The target is the S4 domain-containing protein YaaA from Bacillota.

Target sequence: MEQEIYLTTPYVTLGQLLKIADVISSGGQAKWFLSEYGEDIFVNGENDFRRGRKLYPNDQVEIKNVGRFVMKAQS

Starting nanobody, numbered sequentially along the chain: QVKLQESGGGLVQPGESLTLSCAVSVRGATINIMGWYRQAPGKQREMVASIFRGGSTFYLDSVKGRFTVSRDNTKNTVKLQMNSLKPEDTAIYYCNAWISSDDRVYNYWGQGTQVTVSS

Backbone model:
């Protein structure tokens, strides 16, 4: 099961996604979260926990024990 | 000190309902995500349902339409209403929460509550 994230910009970064999806409470927590839980984070099926990883429409992010998110273009 | 306390498990017949409840004891922190996972003997633990602070929910496909997750942010409680229970729903159900405190976010688990649906 996955949550759809509708983009108001051409992309969001992985760090921004964490805040948008309420995984973290503030943007400042992104660096620590990605460092601590990076092995549990997958972008399009591959481990990727770079804070600046760009996520475009149809990219999928899975975070173990959190959920699965799919980026969607607004139309 | 964070403490998750589950209740509401038990033995029921197929087609019956149960409500699981989990209270999260925390001070001065934000509970970002609350949810329920389950593990049957010999199987991997799987997400059943979760609910985010903003109200968004996730459900396991096999429970969609039968189970409803809800949370009370003033009492820091998450509930799982389980309707139309089937023998395949038999498992230990675990409460889970992601909690933001200071500049960090941590994941916490309850000890589990047994749900058994007899055949």
């Amino acid at each position: 099961m996955e949550q759809e994230i509708y983009l108001t910009t051409p992309y969001v970064t992985l760090g921004q996604l964490l805040k948008i999806a309420d995984v973290i409470s503030s943007g400042g927590q992104a660096k620590w979260f990605l460092s601590e839980y990076g092995e549990d984070i997958f972008v399009n099926g591959e481990n990727d926990f770079r804070r600046g990883r760009k996520l475009y429409p149809n990219d999928q992010v899975e975070i173990k024990n959190v959920g699965r998110f799919v980026m969607k273009a607004q139309s | 000190q964070v403490k998750l306390q589950e209740s509401g498990g038990g033995l029921v017949q197929p087609g019956e309902s149960l409500t699981l409840s989990c209270a999260v004891s925390v001070r001065g922190a934000t509970i970002n995500i609350m949810g329920w996972y389950r593990q049957a003997p010999g199987k991997q633990r799987e997400m059943v349902a979760s609910i985010f602070r903003g109200g968004s929910t996730f459900y396991l496909d096999s429970v969609k339409g039968r189970f409803t997750v809800s949370r009370d942010n003033t009492k820091n409680t998450v509930k799982l209403q389980m309707n139309s229970l089937k023998p395949e729903d038999t498992a230990i159900y675990y409460c889970n929460a992601w909690i933001s405190s200071d500049d960090r976010v941590y994941n916490y688990w309850g000890q589990g509550t047994q749900v058994t649906v007899s055949s």

All structures and binding outcomes here are computed, not measured.

## Candidate 1: Y59W and N96R

The binder's Tyr59 (CDR2) and Asn96 (CDR3) only graze the target's Met1 and Asn65, respectively. Do Y59W and N96R give better affinity than the starting design has?

No, predicted affinity is poorer. Both new side chains remain marginal, and although CDR2 gains contacts, the binder's Trp98 loses its hydrogen bond and packing with target Asn65. That loss may explain the decline, but neither substitution can be singled out.

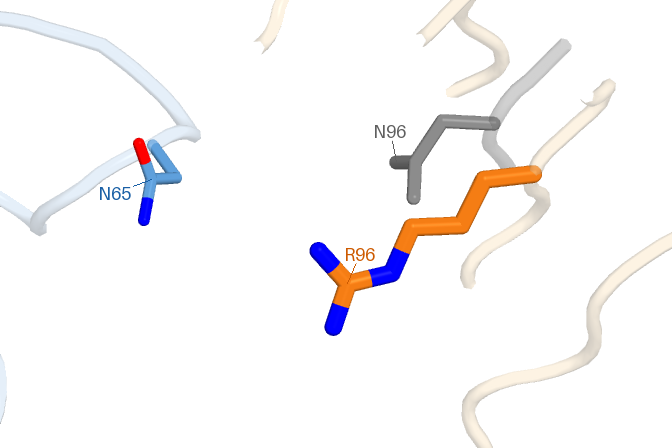
N96R near Asn65, with the old side chain gray, the new one orange and target residues blue. Dashes in these pictures mark polar contacts in a single prediction; the description keeps to bonds found in a majority of the models.

## Candidate 2: Y106S

Tyr106 in CDR3 lies against the target's Trp32. If we introduce Y106S, should we expect the binder to improve?

Yes, improvement is expected, and this becomes the working design. Serine only brushes target Trp32 and Tyr37, while the backbone hydrogen bond to that tyrosine passes from binder Val105 to Asn107. The loop may settle differently, and the aromatic contact appears dispensable.

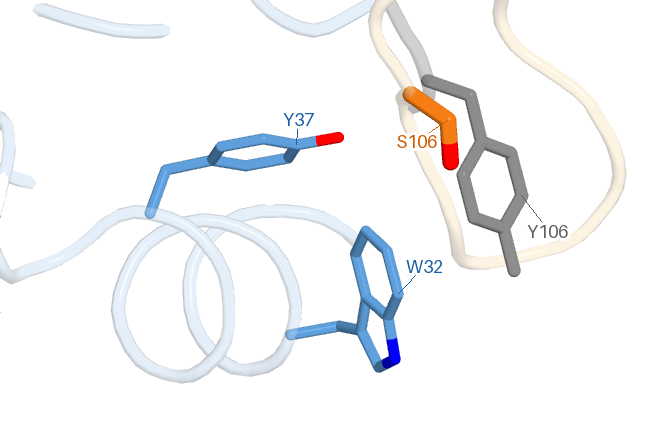
Y106S beside target Trp32 and Tyr37.

## Candidate 3: F58I and D103L

Phe58 in CDR2 rests on the target's Met1, Gln3 and Phe69, while Asp103 in CDR3 skims its Gln29 and Trp32. What happens to binding with F58I and D103L?

It is predicted to improve, and both substitutions join the working design. Ile58 keeps the Met1 and Gln3 contacts, binder Phe52 reaches Gln3, and binder Leu60 reaches Met1. Leu103 stays peripheral. A snugger fit at the target's N-terminus or the removal of a charge could be responsible.

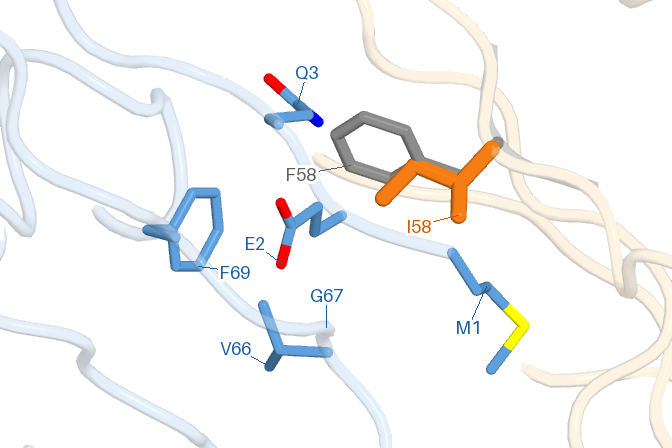
F58I among target Met1, Glu2, Gln3, Val66, Gly67 and Phe69.

## Candidate 4: S56P and D102N

Ser56 in CDR2 lightly touches target Gln3, and Asp102 in CDR3 hydrogen-bonds through its backbone to target Gln29. Do S56P and D102N give the target a stronger partner?

No, the predicted partner is far weaker and cannot be placed reliably. Proline restricts the backbone and asparagine removes a charge, so either loop could be disturbed.

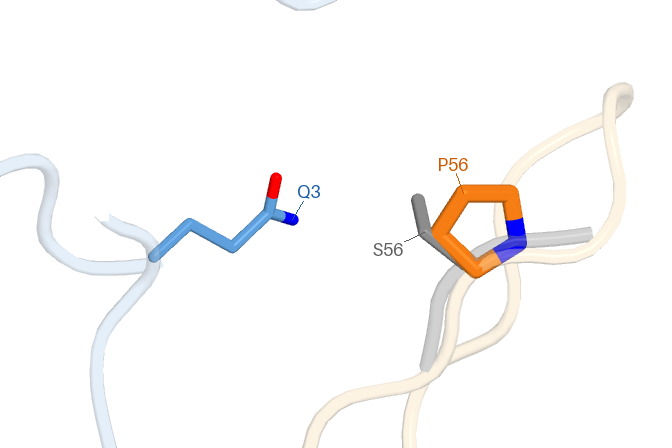
S56P near target Gln3, overlaid on the earlier design's pose.

## Candidate 5: I33Y and F52Y

Ile33 in CDR1 sits against target Val66, and Phe52 in CDR2 against target Gln3. Would you agree that I33Y with F52Y makes a better binder?

No, it is predicted to bind far worse, with no dependable arrangement of the complex. Tyrosine may be too bulky at position 33, though the added hydroxyl at 52 could also matter.

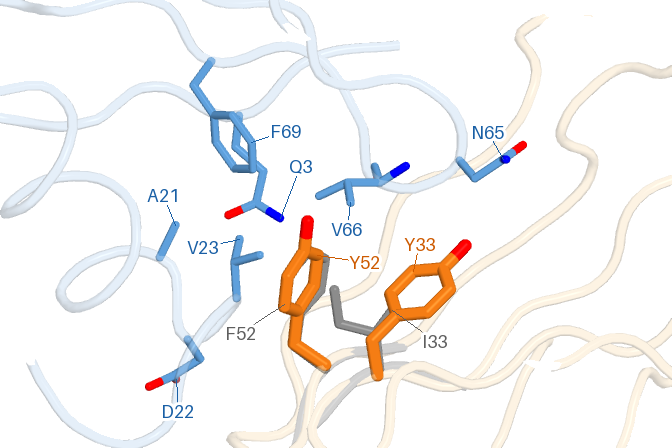
F52Y and I33Y overlaid on the earlier pose, with target residues including Gln3, Asp22 and Val66.

## Candidate 6: D102T and L103F

In CDR3, Asp102 makes its backbone bond to target Gln29, and Leu103 grazes target Gln29 and Trp32. Would you expect D102T and L103F to destabilise the complex?

Yes, the model points to a large destabilisation. Thr102 loses the bond and Phe103 adds no real packing. A salt bridge from binder Arg53 to target Asp22 appears but does not compensate. Either substitution might shift the loop tip unfavorably.

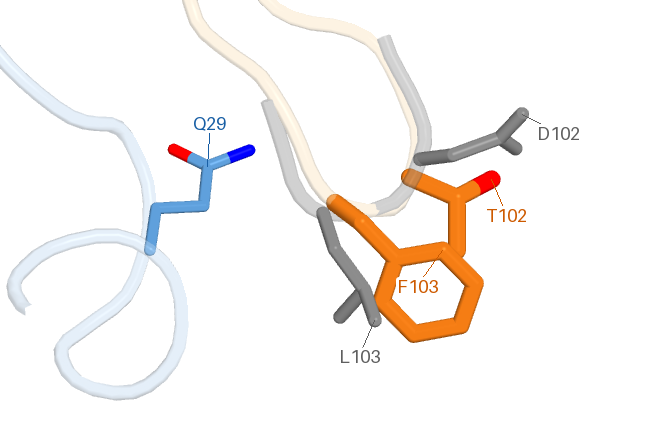
L103F and D102T near target Gln29.

## Candidate 7: S56L

The binder's Ser56 has only slight contact with target Gln3. Does S56L raise affinity above that of the working design?

No, computed affinity is much poorer. Leucine now leans on Gln3, but binder Phe52 loses that contact, and the Arg53 salt bridge to target Asp22 again brings no rescue. Together with the proline variant, this suggests that the CDR2 turn prefers a small, adaptable residue.

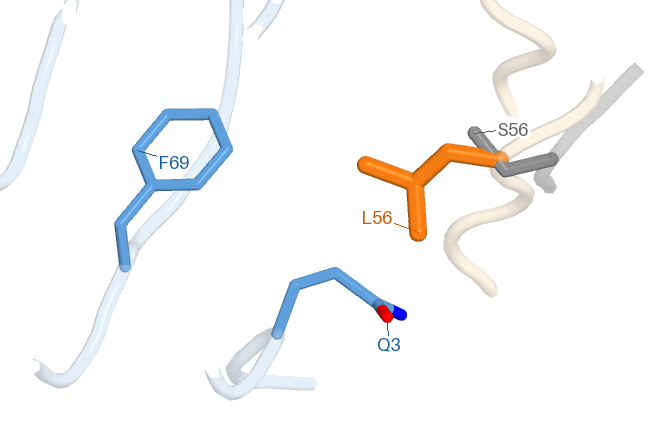
S56L beside target Gln3 and Phe69.

## Candidate 8: D102I

The binder's Asp102 contacts target Gln29 through its backbone. Should we expect D102I alone to improve the binder?

No, expect a decline. Isoleucine scarcely reaches Gln29, and the backbone bond moves to binder Ser101. Aspartate often stabilises turns, so its value may lie in shaping the loop, which a branched hydrophobic side chain would do poorly.

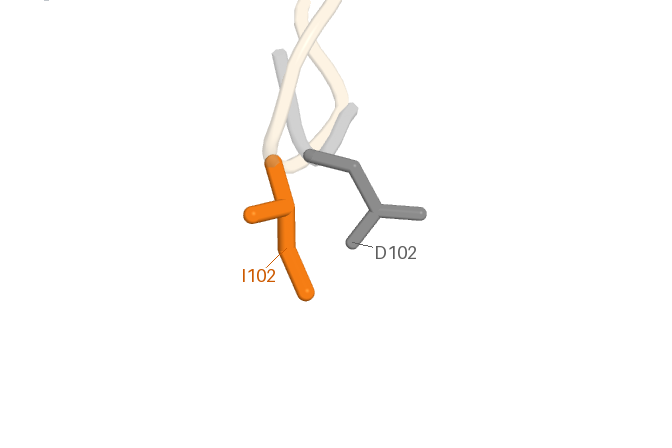
D102I, with no target residue close enough to be drawn.

## Candidate 9: I33F

The binder's Ile33 makes a hydrophobic contact with target Val66. What happens to binding if we go with I33F?

Predicted binding becomes far weaker, and no trustworthy pose emerges. Phenylalanine does alone what the tyrosine pair did, suggesting that this site lacks room for an aromatic ring.

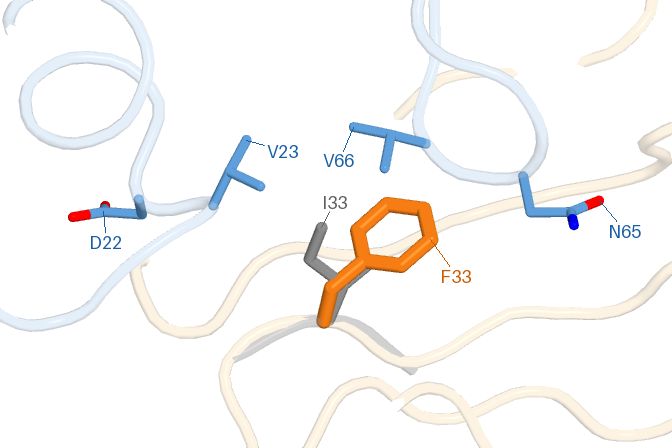
I33F overlaid on the earlier pose, beside target Asp22, Val23, Asn65 and Val66.

## Candidate 10: T30I and I58K

Thr30 in CDR1 brushes target Ser25, and Ile58 in CDR2 lies on target Met1 and Gln3. Could T30I and I58K make a stronger partner?

No, the prediction is a much weaker one, whose position on the target is uncertain. Lysine puts a charge where nonpolar side chains have fitted, a plausible cost, but T30I may contribute too.

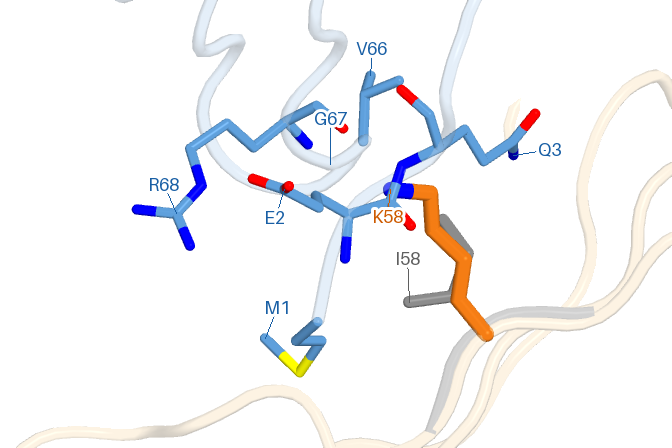
I58K overlaid on the earlier pose, near target residues including Met1, Glu2, Gln3 and Arg68.

## Candidate 11: S106V

The binder's Ser106 sits at the fringe of target Trp32 and Tyr37. Is it fair to claim that S106V binds better?

No, predicted binding is about equal, so serine stays. Valine restores packing with Trp32, and binder Phe52 picks up target Asp22. As with the original tyrosine, covering Trp32 from this position seems to offer no advantage.

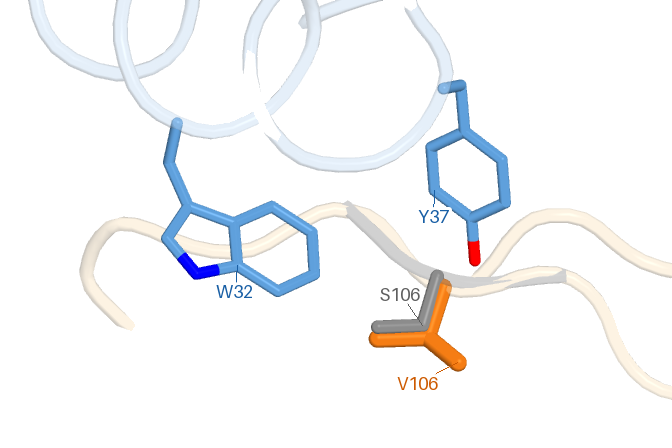
S106V beside target Trp32 and Tyr37.

## Candidate 12: I33L

The binder's Ile33 rests against target Val66. Would you expect its isomer, introduced by I33L, to destabilise the complex?

Yes, the modelled complex is less stable. Leucine keeps the Val66 contact and forms a backbone-to-backbone hydrogen bond with target Asp22, which binder Phe52 and Arg53 also engage. These gains do not explain the decline. Isoleucine's branching close to the backbone may suit the site better than leucine or either ring.

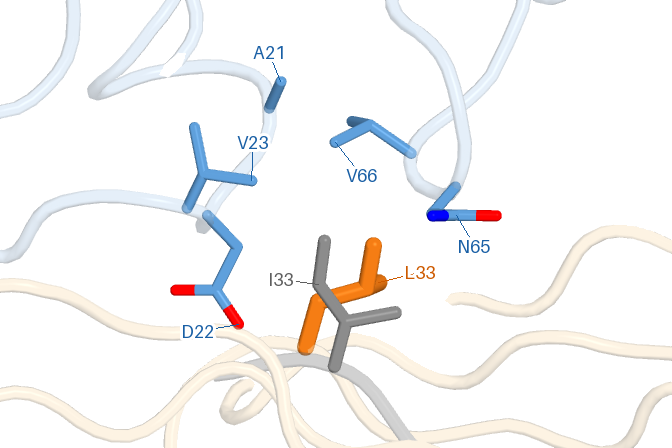
I33L among target Ala21, Asp22, Val23, Asn65 and Val66.

## Candidate 13: S101A and D102E

In CDR3, Ser101 grazes target Gln29, to which Asp102 makes its backbone bond. Do S101A and D102E give better affinity?

No, predicted affinity falls. Glu102 preserves both charge and bond, but Ala101 has no consistent contact, and binder Leu60 loses target Met1. Aspartate's shorter length may matter, although the lost serine hydroxyl could equally be the cause.

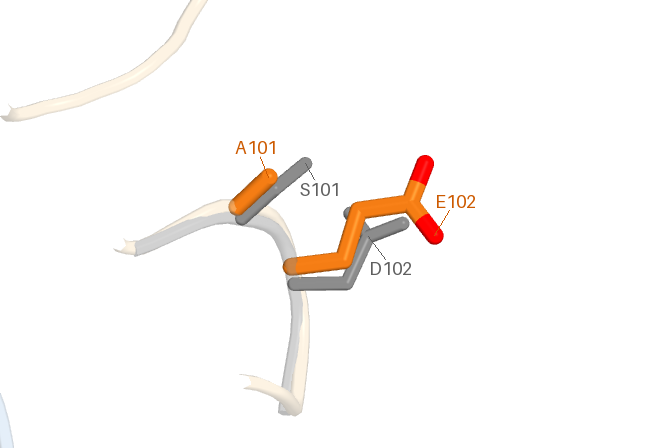
D102E and S101A, with no target residue near enough to show.

## Candidate 14: W98F and I99L

Trp98 in CDR3 nestles against target Phe33, Tyr37, Asn65 and Val66 and hydrogen-bonds to the Asn65 backbone. Its neighbour Ile99 makes no lasting target contact. Should W98F and I99L improve the binder?

No, expect a steep decline, with no well-defined binding mode. Phenylalanine is smaller and lacks the indole NH that can donate a hydrogen bond. That is the likelier cause, though I99L could alter the loop.

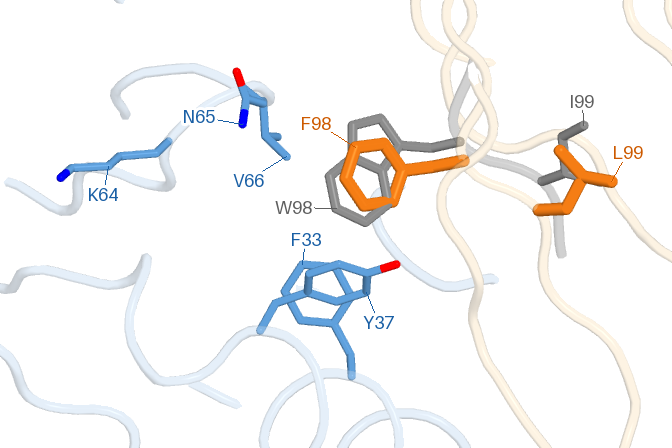
W98F and I99L near target Phe33, Tyr37, Lys64, Asn65 and Val66.

## Candidate 15: F52Q and R104W

Phe52 in CDR2 contacts target Gln3, and Arg104 in CDR3 lies along target Trp32. What happens to binding with F52Q and R104W?

It improves in the prediction, and both substitutions are carried forward. Gln52 hydrogen-bonds to the backbone of target Ile20 and rests against Asp22, while Trp104 only skims Trp32. Binder Asn32 trades its bond to target Val23 for bonds to Asp22. Binder Ile33 leaves target Val66, and Ser100 loses its bond to target Gln29. A better polar fit around Asp22 is a plausible explanation, but Trp104 may share the credit.

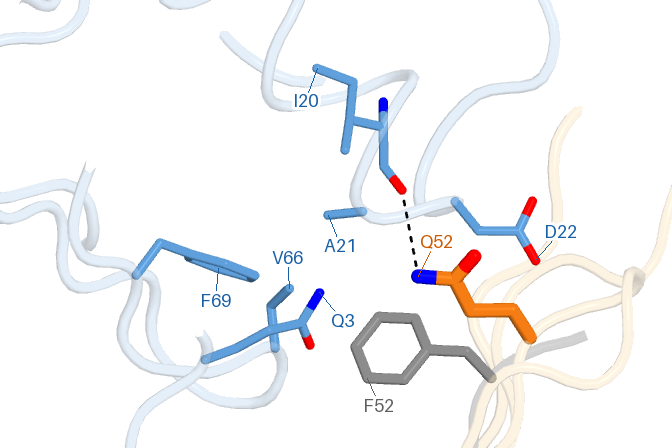
F52Q among target Gln3, Ile20, Ala21, Asp22, Val66 and Phe69.

## Candidate 16: I58F and S106Y

The binder's Ile58 covers target Met1 and Gln3, and Ser106 just reaches target Tyr37. Does restoring the original residues, through I58F and S106Y, make a stronger partner?

No, the predicted partner is equivalent, and the working design stands. Phe58 adds target Glu2, Tyr106 regains target Trp32, and CDR3 makes further contacts, but binder Asn32 loses its bonds to target Asp22. These changes may cancel, and the earlier gains may depend on the surrounding sequence.

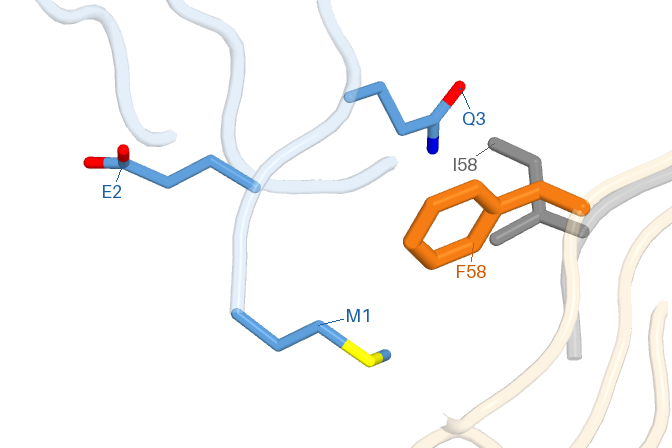
I58F beside target Met1, Glu2 and Gln3.

## What this target wants

The best design comes from candidate 15 and carries F52Q, F58I, D103L, R104W and Y106S. It is predicted to bind far better than the start, with a confidently modelled interface.

Final sequence: QVKLQESGGGLVQPGESLTLSCAVSVRGATINIMGWYRQAPGKQREMVASIQRGGSTIYLDSVKGRFTVSRDNTKNTVKLQMNSLKPEDTAIYYCNAWISSDLWVSNYWGQGTQVTVSS

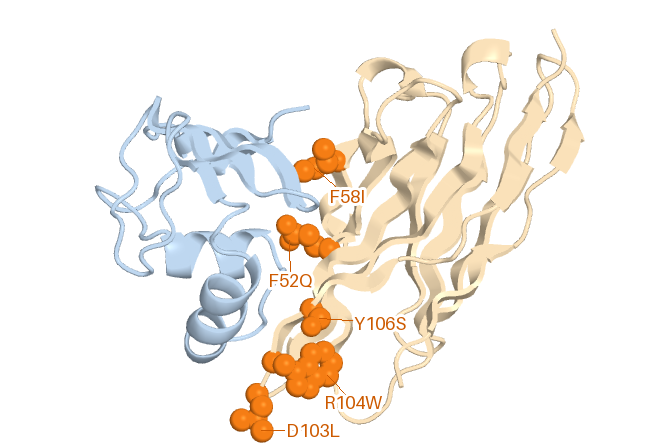
The final complex, with the target pale blue, the binder pale orange and the substituted side chains as orange spheres.

The predictions favor a tryptophan at binder position 98, set against target Val23, Phe33, Tyr37, Asn65 and Val66. Framework Tyr37 and Trp109 of the binder also hold Asn65, and Val105 supplies nonpolar contact with target Ile24 and Phe33.

Around target Asp22, they favor hydrogen-bonding side chains at binder Asn32 and Gln52, a positive charge at Arg53, and isoleucine at 33. Target Met1 suits nonpolar partners: binder Met47, Leu60 and either isoleucine or phenylalanine at 58. Serine is preferred at binder position 56 and aspartate at 102, while serine or valine suffices at 106.

The predictions argue against rings or leucine at 33, leucine at 56 and isoleucine at 102. Proline at 56, lysine at 58, phenylalanine at 98 and the other replacements at 102 are also suspect, although each appears only in a pair. Extra contacts alone are a poor guide, since several candidates gain them and still decline in predicted binding.